Scientist: The target is the inclusion body family protein from Xenorhabdus bovienii.

Target sequence: MKVDAPTFIPGINPYIHMLAQPMYVEKNQGGSDLAIKAKNGDLIRWRGITLSKDSEYSAALLKFRPISLDTNQFFSPPVVNTIHSYVPVLKVDGPIVNPALLDVDLQSTANYHWEIMIKNMPRPGQSATENYTFTVGIYENGLLKGYVYWDPAIILDSTTK

Starting minibinder: MITLEDFRKNLFYVVIYPYVYRRDDDDDDDDEEEEYEKDEKILYKQLKKLLRKLIKKYNKELQ

Folding the sequences together gives this model.
Amino acid sequence: MKVDAPTFIPGINPYIHMLAQPMYVEKNQGGSDLAIKAKNGDLIRWRGITLSKDSEYSAALLKFRPISLDTNQFFSPPVVNTIHSYVPVLKVDGPIVNPALLDVDLQSTANYHWEIMIKNMPRPGQSATENYTFTVGIYENGLLKGYVYWDPAIILDSTTK
Amino acid sequence: MITLEDFRKNLFYVVIYPYVYRRDDDDDDDDEEEEYEKDEKILYKQLKKLLRKLIKKYNKELQ
Repeated sequence: MKVDAPTFIPGINPYIHMLAQPMYVEKNQGGSDLAIKAKNGDLIRWRGITLSKDSEYSAALLKFRPISLDTNQFFSPPVVNTIHSYVPVLKVDGPIVNPALLDVDLQSTANYHWEIMIKNMPRPGQSATENYTFTVGIYENGLLKGYVYWDPAIILDSTTK
Repeated sequence: MITLEDFRKNLFYVVIYPYVYRRDDDDDDDDEEEEYEKDEKILYKQLKKLLRKLIKKYNKELQ
């Protein structure tokens, strides 16, 4: 019997939370439809984490796409950058609970972020709300089980002082 | 196959951090490090506030 193919999961917005530095937030901090403000030359980088009760759920940011054709004029092509960090992992080999004998390994862990640069702005006196989407893969025990997407926004404001 | 009910049962949340990196016209390298530390502290406070909301929601589901 063939394993069911991953499908898009509707109605997911209550489980998506976006956070940016408060100074760049236009609206919807902590929600799925976060709108951030940006200017020419800004770099924007996205990373994600998951929270779950007792299961091995995880998520990966699989694709960034501007929704409007006009946004190709404002954004650099999106790229994924690999980053590495060392995280401590306890060396546990059975029920030894003497704290003086516990040790850690430092494991090199690959991670990533998606990145764009704002390369252009609307004409003077104009403002643009640039919706984009991320497609996020949802994994259970390392197996891709579904996809979610939503459309947050980047505000590009050329209505000067 | 994973469904919306699985998210609810497992209290599974996805948190995404768009981080803006901006250069100032009169930027100083020393000021950049101090500004970065401020941004991390502010983001930590926002994450903590989000976690409190999620914990409250989780406790409500247990009742």

Colleague: All structures and binding outcomes here are computed predictions, not measurements.

Scientist: The first design is Asn10→Glu + Tyr17→Phe + Val20→Glu + Gln46→Val. On the target, these residues originally touch Lys53 and Tyr57; Leu19 and Arg47; Gln21, Tyr24 and Asp42; and Pro22, respectively. What's the predicted effect on binding?

Colleague: Strongly negative, with no reliable pose. Glu20 may be repelled by target Asp42, but no substitution can be singled out.

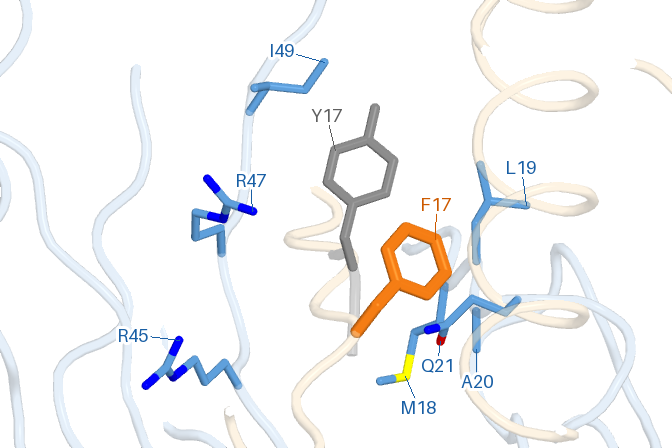
Tyr17→Phe laid onto the earlier pose, with the old side chain gray, the new one orange, and target residues including Leu19 and Arg47 blue. In every panel, a dashed line is a polar contact in that particular model; the text goes by what most predictions agree on, which may be fewer bonds.

Scientist: Binder Val14 contacts target Ile16 and Ala59, and pairs its backbone with target Tyr15 and His17. Would Val14→Phe make a stronger or weaker candidate?

Colleague: Neither; it is predicted to be about equivalent, so the start remains the current lead. The ring keeps those contacts and reaches further, including to target Leu61 and Val136. There seems to be room here, but little reward for filling it.

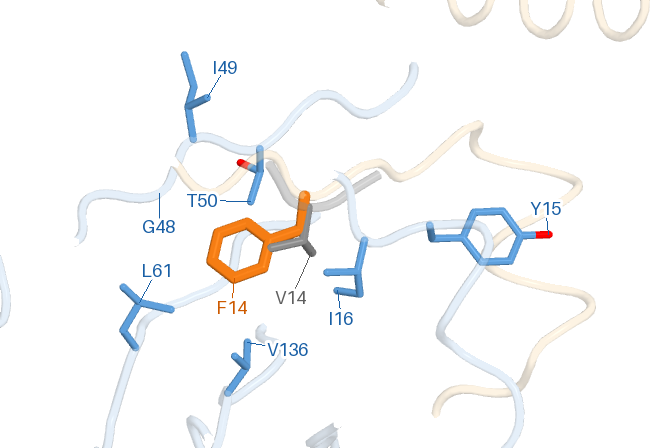
Val14→Phe among target Ile16, Leu61 and Val136.

Scientist: Next is Tyr17→Glu + Pro18→Tyr + Tyr19→Gln + Ile42→Tyr. The three original strand residues lie along target Met18, Leu19, Gln21, Leu34 and Arg45 to Arg47, while binder Ile42 touches target Pro22. Summarise the consequence.

Colleague: Reduced predicted binding, and the binder's placement is uncertain. Tyrosine may be too bulky at 18, though any of the four could contribute.

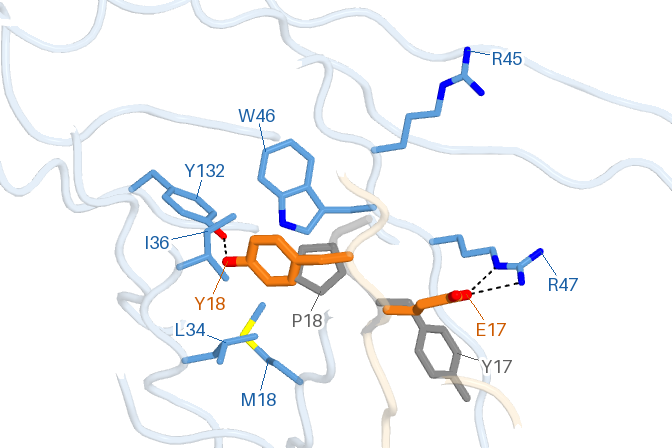
Pro18→Tyr + Tyr17→Glu near target Met18, Trp46 and Arg47.

Scientist: Leu47, in the binder's second helix, rests against target Leu19. Does Leu47→Pro lose affinity?

Colleague: Yes, predicted affinity falls, and no dependable pose emerges. Proline lacks the backbone hydrogen that a helix needs, so it probably distorts this one.

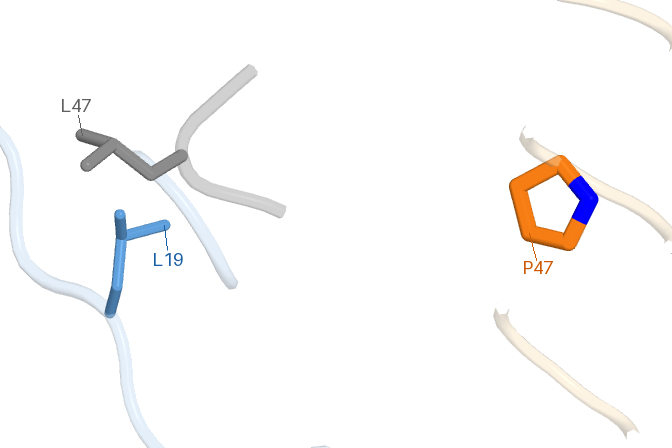
Leu47→Pro laid onto the earlier pose beside target Leu19.

Scientist: Consider Phe7→Ile + Phe12→Leu + Arg22→Ile + Leu50→Met. The phenylalanines cover a patch including target Ile12, Tyr15, Tyr57 and Ile138. Binder Arg22 forms a salt bridge with target Asp42, and binder Leu50 touches target His17. The predicted effect?

Colleague: Negative. The new contacts are too uncertain to describe. Losing aromatic packing or the salt bridge could be responsible, but their effects can't be separated.

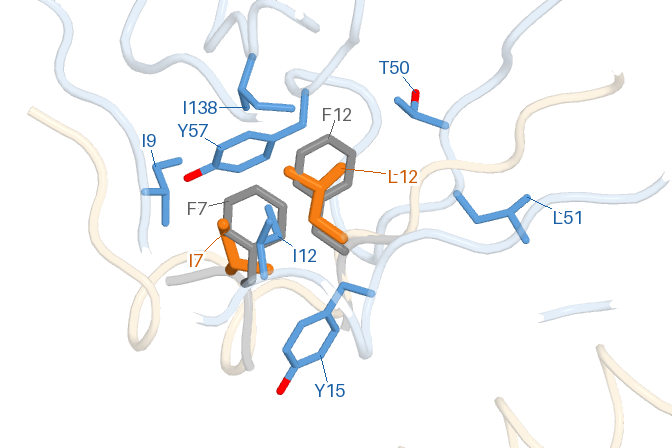
Phe12→Leu + Phe7→Ile near target Ile12, Tyr15, Tyr57 and Ile138.

Scientist: Phe12, in the loop before the binder's strand, touches target Thr50, Ser52, Tyr57, Ser58 and Ile138. Would Phe12→Tyr be stronger or weaker?

Colleague: Neither, the predictions suggest, and it isn't kept. Tyrosine adds hydrogen bonds to the backbone of target Ser58 and Ala59, which may only repay the cost of stripping water from its hydroxyl.

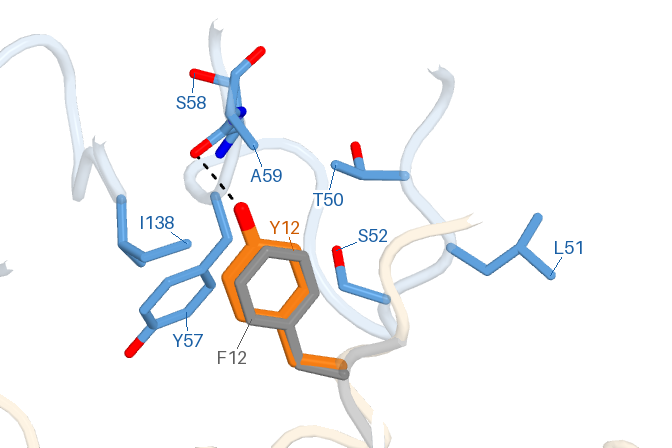
Phe12→Tyr beside target Tyr57, Ser58 and Ala59.

Scientist: Its loop neighbour Leu11 only grazes target Leu51, Ser52 and Lys53. Sum up the consequence of Leu11→Phe.

Colleague: Greatly enhanced predicted binding, making this the current lead. The ring lies against target Lys53 and Ile96, probably spanning a gap that leucine leaves open. Binder Glu40 also gains a salt bridge with target Arg47.

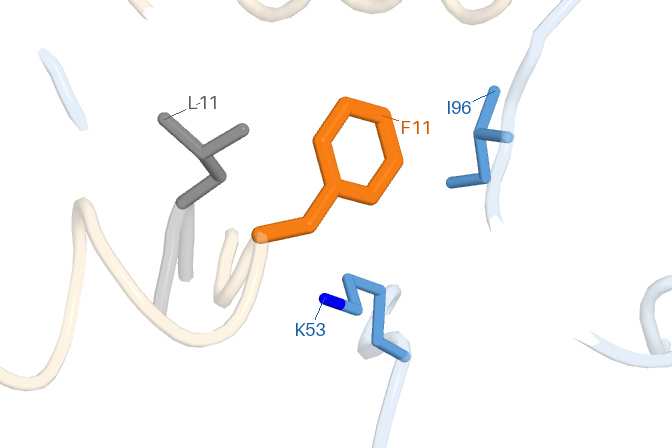
Leu11→Phe with target Lys53 and Ile96.

Scientist: Pro18, in the binder's strand, sits against target Met18, Leu34 and Trp46. Does adding Pro18→Gln cost affinity?

Colleague: No, it gains predicted affinity and joins Phe11 in the current lead. Glutamine makes a backbone hydrogen bond with target Leu19, bonds to target Tyr132 and reaches target Ile36 and Ile44. It likely completes strand pairing that proline interrupts, while its side chain finds a polar partner.

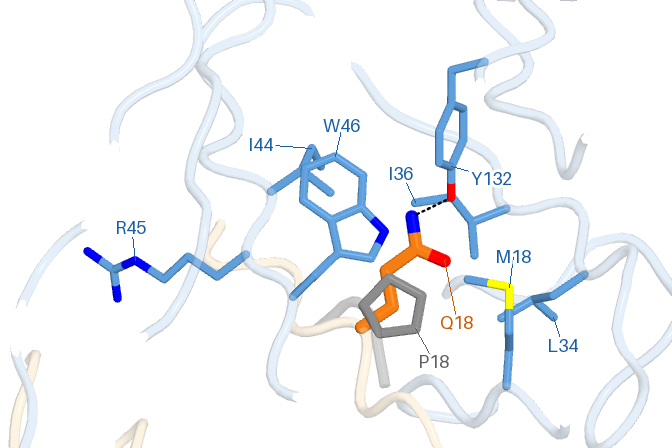
Pro18→Gln among target Ile36, Ile44, Trp46 and Tyr132.

Scientist: Phe7, in the binder's first helix, contacts target Ile9, Ile12, Tyr15 and Ile138. What's the expected effect of Phe7→Met?

Colleague: Negative. Methionine retains only target Ile12 and Tyr15. A flexible chain may cover this hydrophobic patch less well than a broad ring.

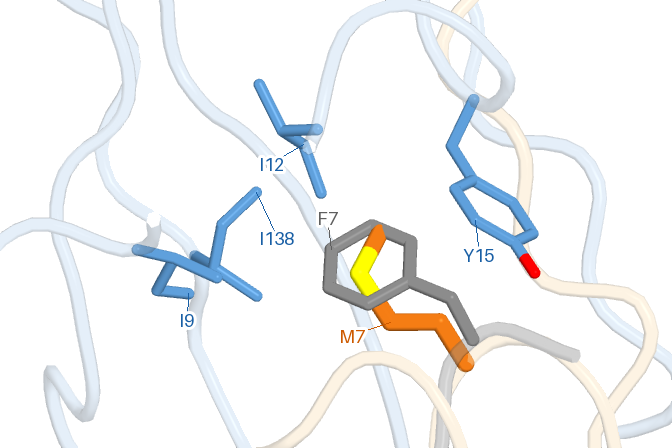
Phe7→Met near target Ile9, Ile12, Tyr15 and Ile138.

Scientist: Now take Phe12→Tyr + Val14→Arg + Tyr21→Arg + Tyr58→Leu. The old residues' target partners include Tyr57, Ile16, Leu43 and, faintly, Lys53, respectively. A stronger or weaker candidate?

Colleague: Much weaker, by prediction, with no trustworthy pose. Arginine at 14 could bury a charge in nonpolar surroundings, but this design doesn't isolate it.

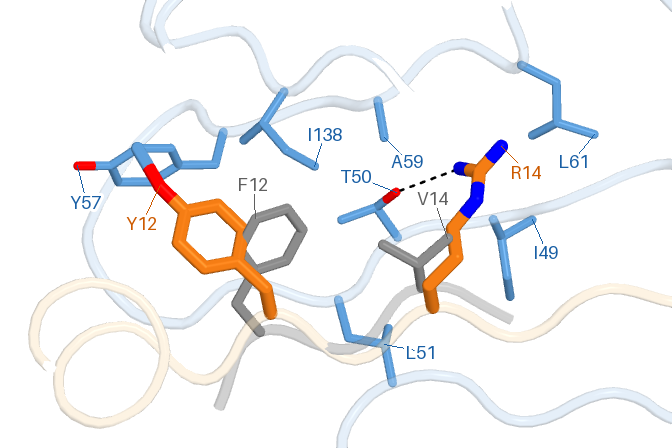
Val14→Arg + Phe12→Tyr near target Tyr57, Ala59 and Leu61.

Scientist: In the current lead, binder Phe12 touches target Thr50, Tyr57, Ser58 and Ile138. Summarise Phe12→Tyr alone on this background.

Colleague: Sharply reduced predicted binding. Tyrosine bonds to the backbone of target Ser58, while binder Ile2 and Phe7 lose target Ile9, and binder Leu4 loses target Gly11. Perhaps the first helix shifts, though the contacts don't fully explain why a previously neutral substitution costs so much here.

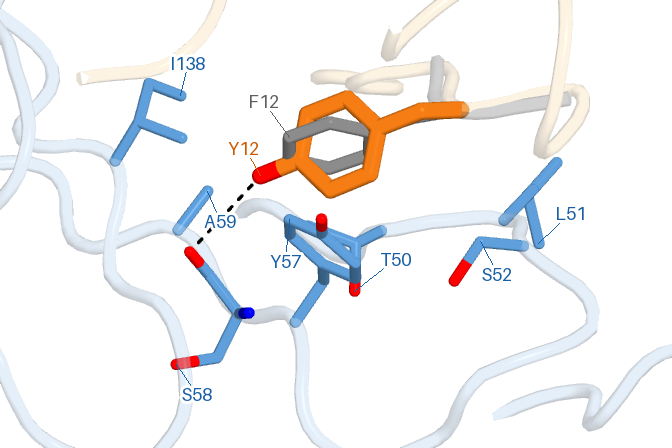
Phe12→Tyr beside target Thr50, Tyr57 and Ser58.

Scientist: Tyr58, late in the binder's second helix, just brushes target Lys53. Does Tyr58→Ala lose affinity?

Colleague: Yes, modelled affinity is lost. Alanine makes no lasting target contact, and binder Phe11 loses a contact with target Leu90. The tyrosine may help indirectly, by supporting the loop that carries Phe11.

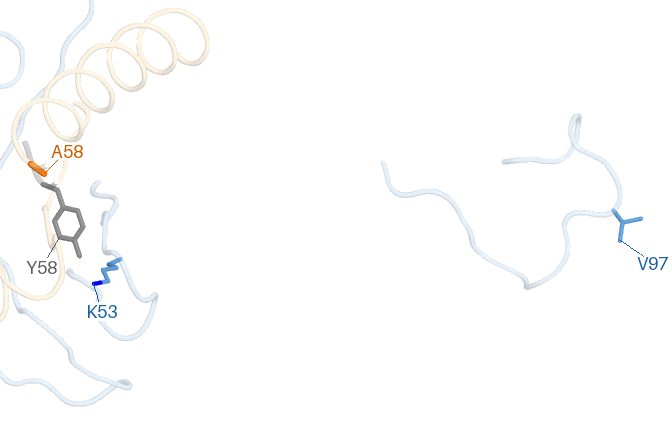
Tyr58→Ala near target Lys53 and Val97.

Scientist: Next is Ile16→Leu + Tyr17→His + Asp39→Glu + Asn59→Leu. The isoleucine contacts target Met18, Trp46, Leu61 and Trp150, and the tyrosine target Leu19, Arg47 and Ile49. The aspartate hydrogen-bonds to target Gln21, and the asparagine to target Val97's backbone. What's the predicted effect?

Colleague: Strongly negative. Binder Leu16 stays packed, but His17 keeps only its backbone bond, and Glu39 and Leu59 make no stable target contact. These losses may add up; their individual shares are unknown.

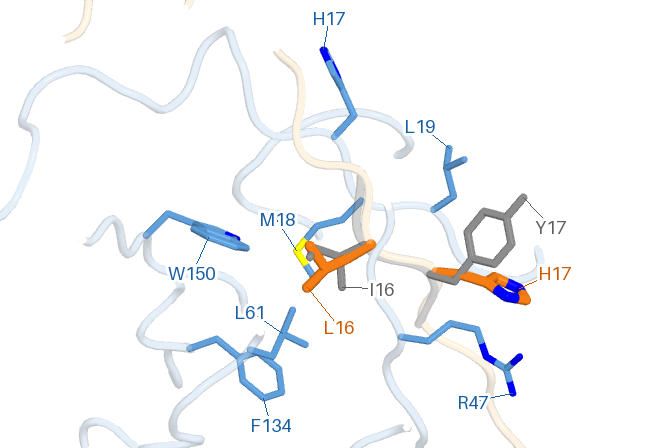
Ile16→Leu + Tyr17→His among target Met18, Leu19, Arg47 and Trp150.

Scientist: Gln46, in the binder's second helix, touches target Leu19 and Pro22 and hydrogen-bonds to target Gln29. Would Gln46→Met be stronger or weaker?

Colleague: Weaker, the prediction says. Methionine touches target Leu19 and Gln29, but gives up Pro22 and the hydrogen bond. That suggests the polar amide is useful here.

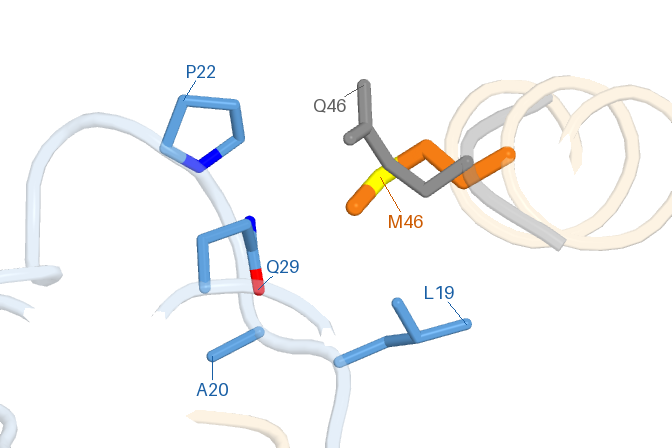
Gln46→Met near target Leu19, Pro22 and Gln29.

Scientist: Leu4, in the binder's first helix, lies against target Ile9, Gly11, Ile12 and Tyr15. Summarise the consequence of Leu4→Glu.

Colleague: Essentially unaltered predicted binding, so the current lead stands. Glutamate contacts only target Tyr15, but adds a hydrogen bond to it, which may offset the lost packing.

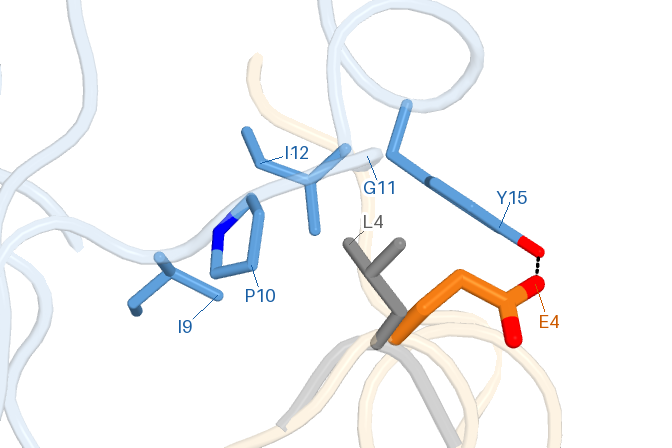
Leu4→Glu near target Ile9, Ile12 and Tyr15.

Scientist: Consider Met1→Ser + Phe12→Leu + Tyr17→Leu + Asp39→Val. The methionine skims target Asp4 and Thr7, and the phenylalanine touches target Thr50, Tyr57, Ser58 and Ile138. The tyrosine meets target Leu19, Arg47 and Ile49, and the aspartate bonds to target Gln21. Does this design lose affinity?

Colleague: No, it gains predicted affinity and becomes the current lead. Binder Ser1 hardly engages, Leu12 keeps target Thr50 and Tyr57, Leu17 keeps target Leu19 and the backbone bond to Arg47, and Val39 touches target Gln21. Those reduced contacts don't explain the gain. It may come from a shift that gives binder Ile2 a backbone bond with target Lys145 and brings binder Phe7 against target Val148, but no single substitution can be credited.

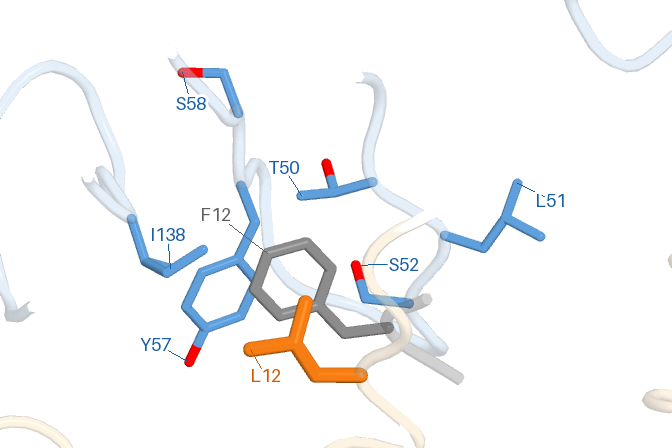
Phe12→Leu near target Thr50, Tyr57 and Ile138.

Scientist: Which design is best overall?

Colleague: That one, which is predicted to bind far better than the start and has a confidently modelled interface. It carries Met1→Ser + Leu11→Phe + Phe12→Leu + Tyr17→Leu + Pro18→Gln + Asp39→Val.

Final sequence: SITLEDFRKNFLYVVILQYVYRRDDDDDDDDEEEEYEKVEKILYKQLKKLLRKLIKKYNKELQ

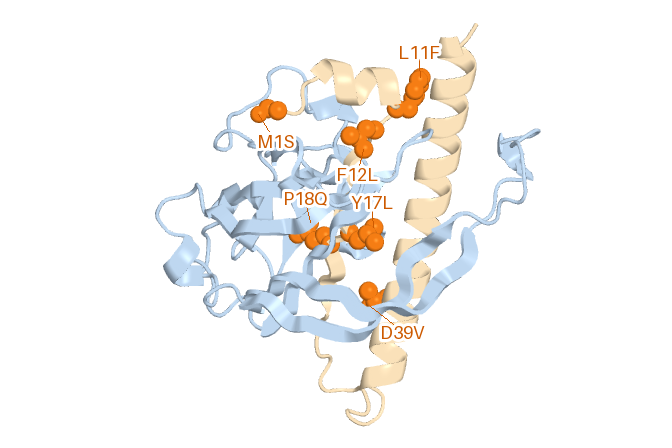
The whole final complex, with the target pale blue, the binder pale orange, and side chains that differ from the start as orange spheres.

Scientist: What does this target want from a binder?

Colleague: The predictions favor a binder strand, residues 13 to 21, whose backbone pairs with target Tyr15 to Leu19 on one side and target Leu43 to Leu51 on the other. Along it, hydrophobic Ile16 meets target Trp46 and Trp150, and glutamine is preferred to proline at 18, where both backbone and side chain can hydrogen-bond. Before the strand, they favor phenylalanine at binder positions 7 and especially 11. Leucine serves at 12 and 17, at least in combination, while position 4 tolerates glutamate and position 14 tolerates phenylalanine in the starting design.

They also favor an intact second helix, with binder Leu47 against target Leu19, a polar Gln46 facing target Gln29, and a large side chain like tyrosine at 58. Binder Arg22 and Glu40 supply opposite charges for target Asp42 and Arg47.

The predictions argue against proline at 47, methionine at 7 or 46, alanine at 58, and tyrosine at 12 once Phe11 and Gln18 are present. New charges in the strand are suspect too, though they appear only alongside other substitutions.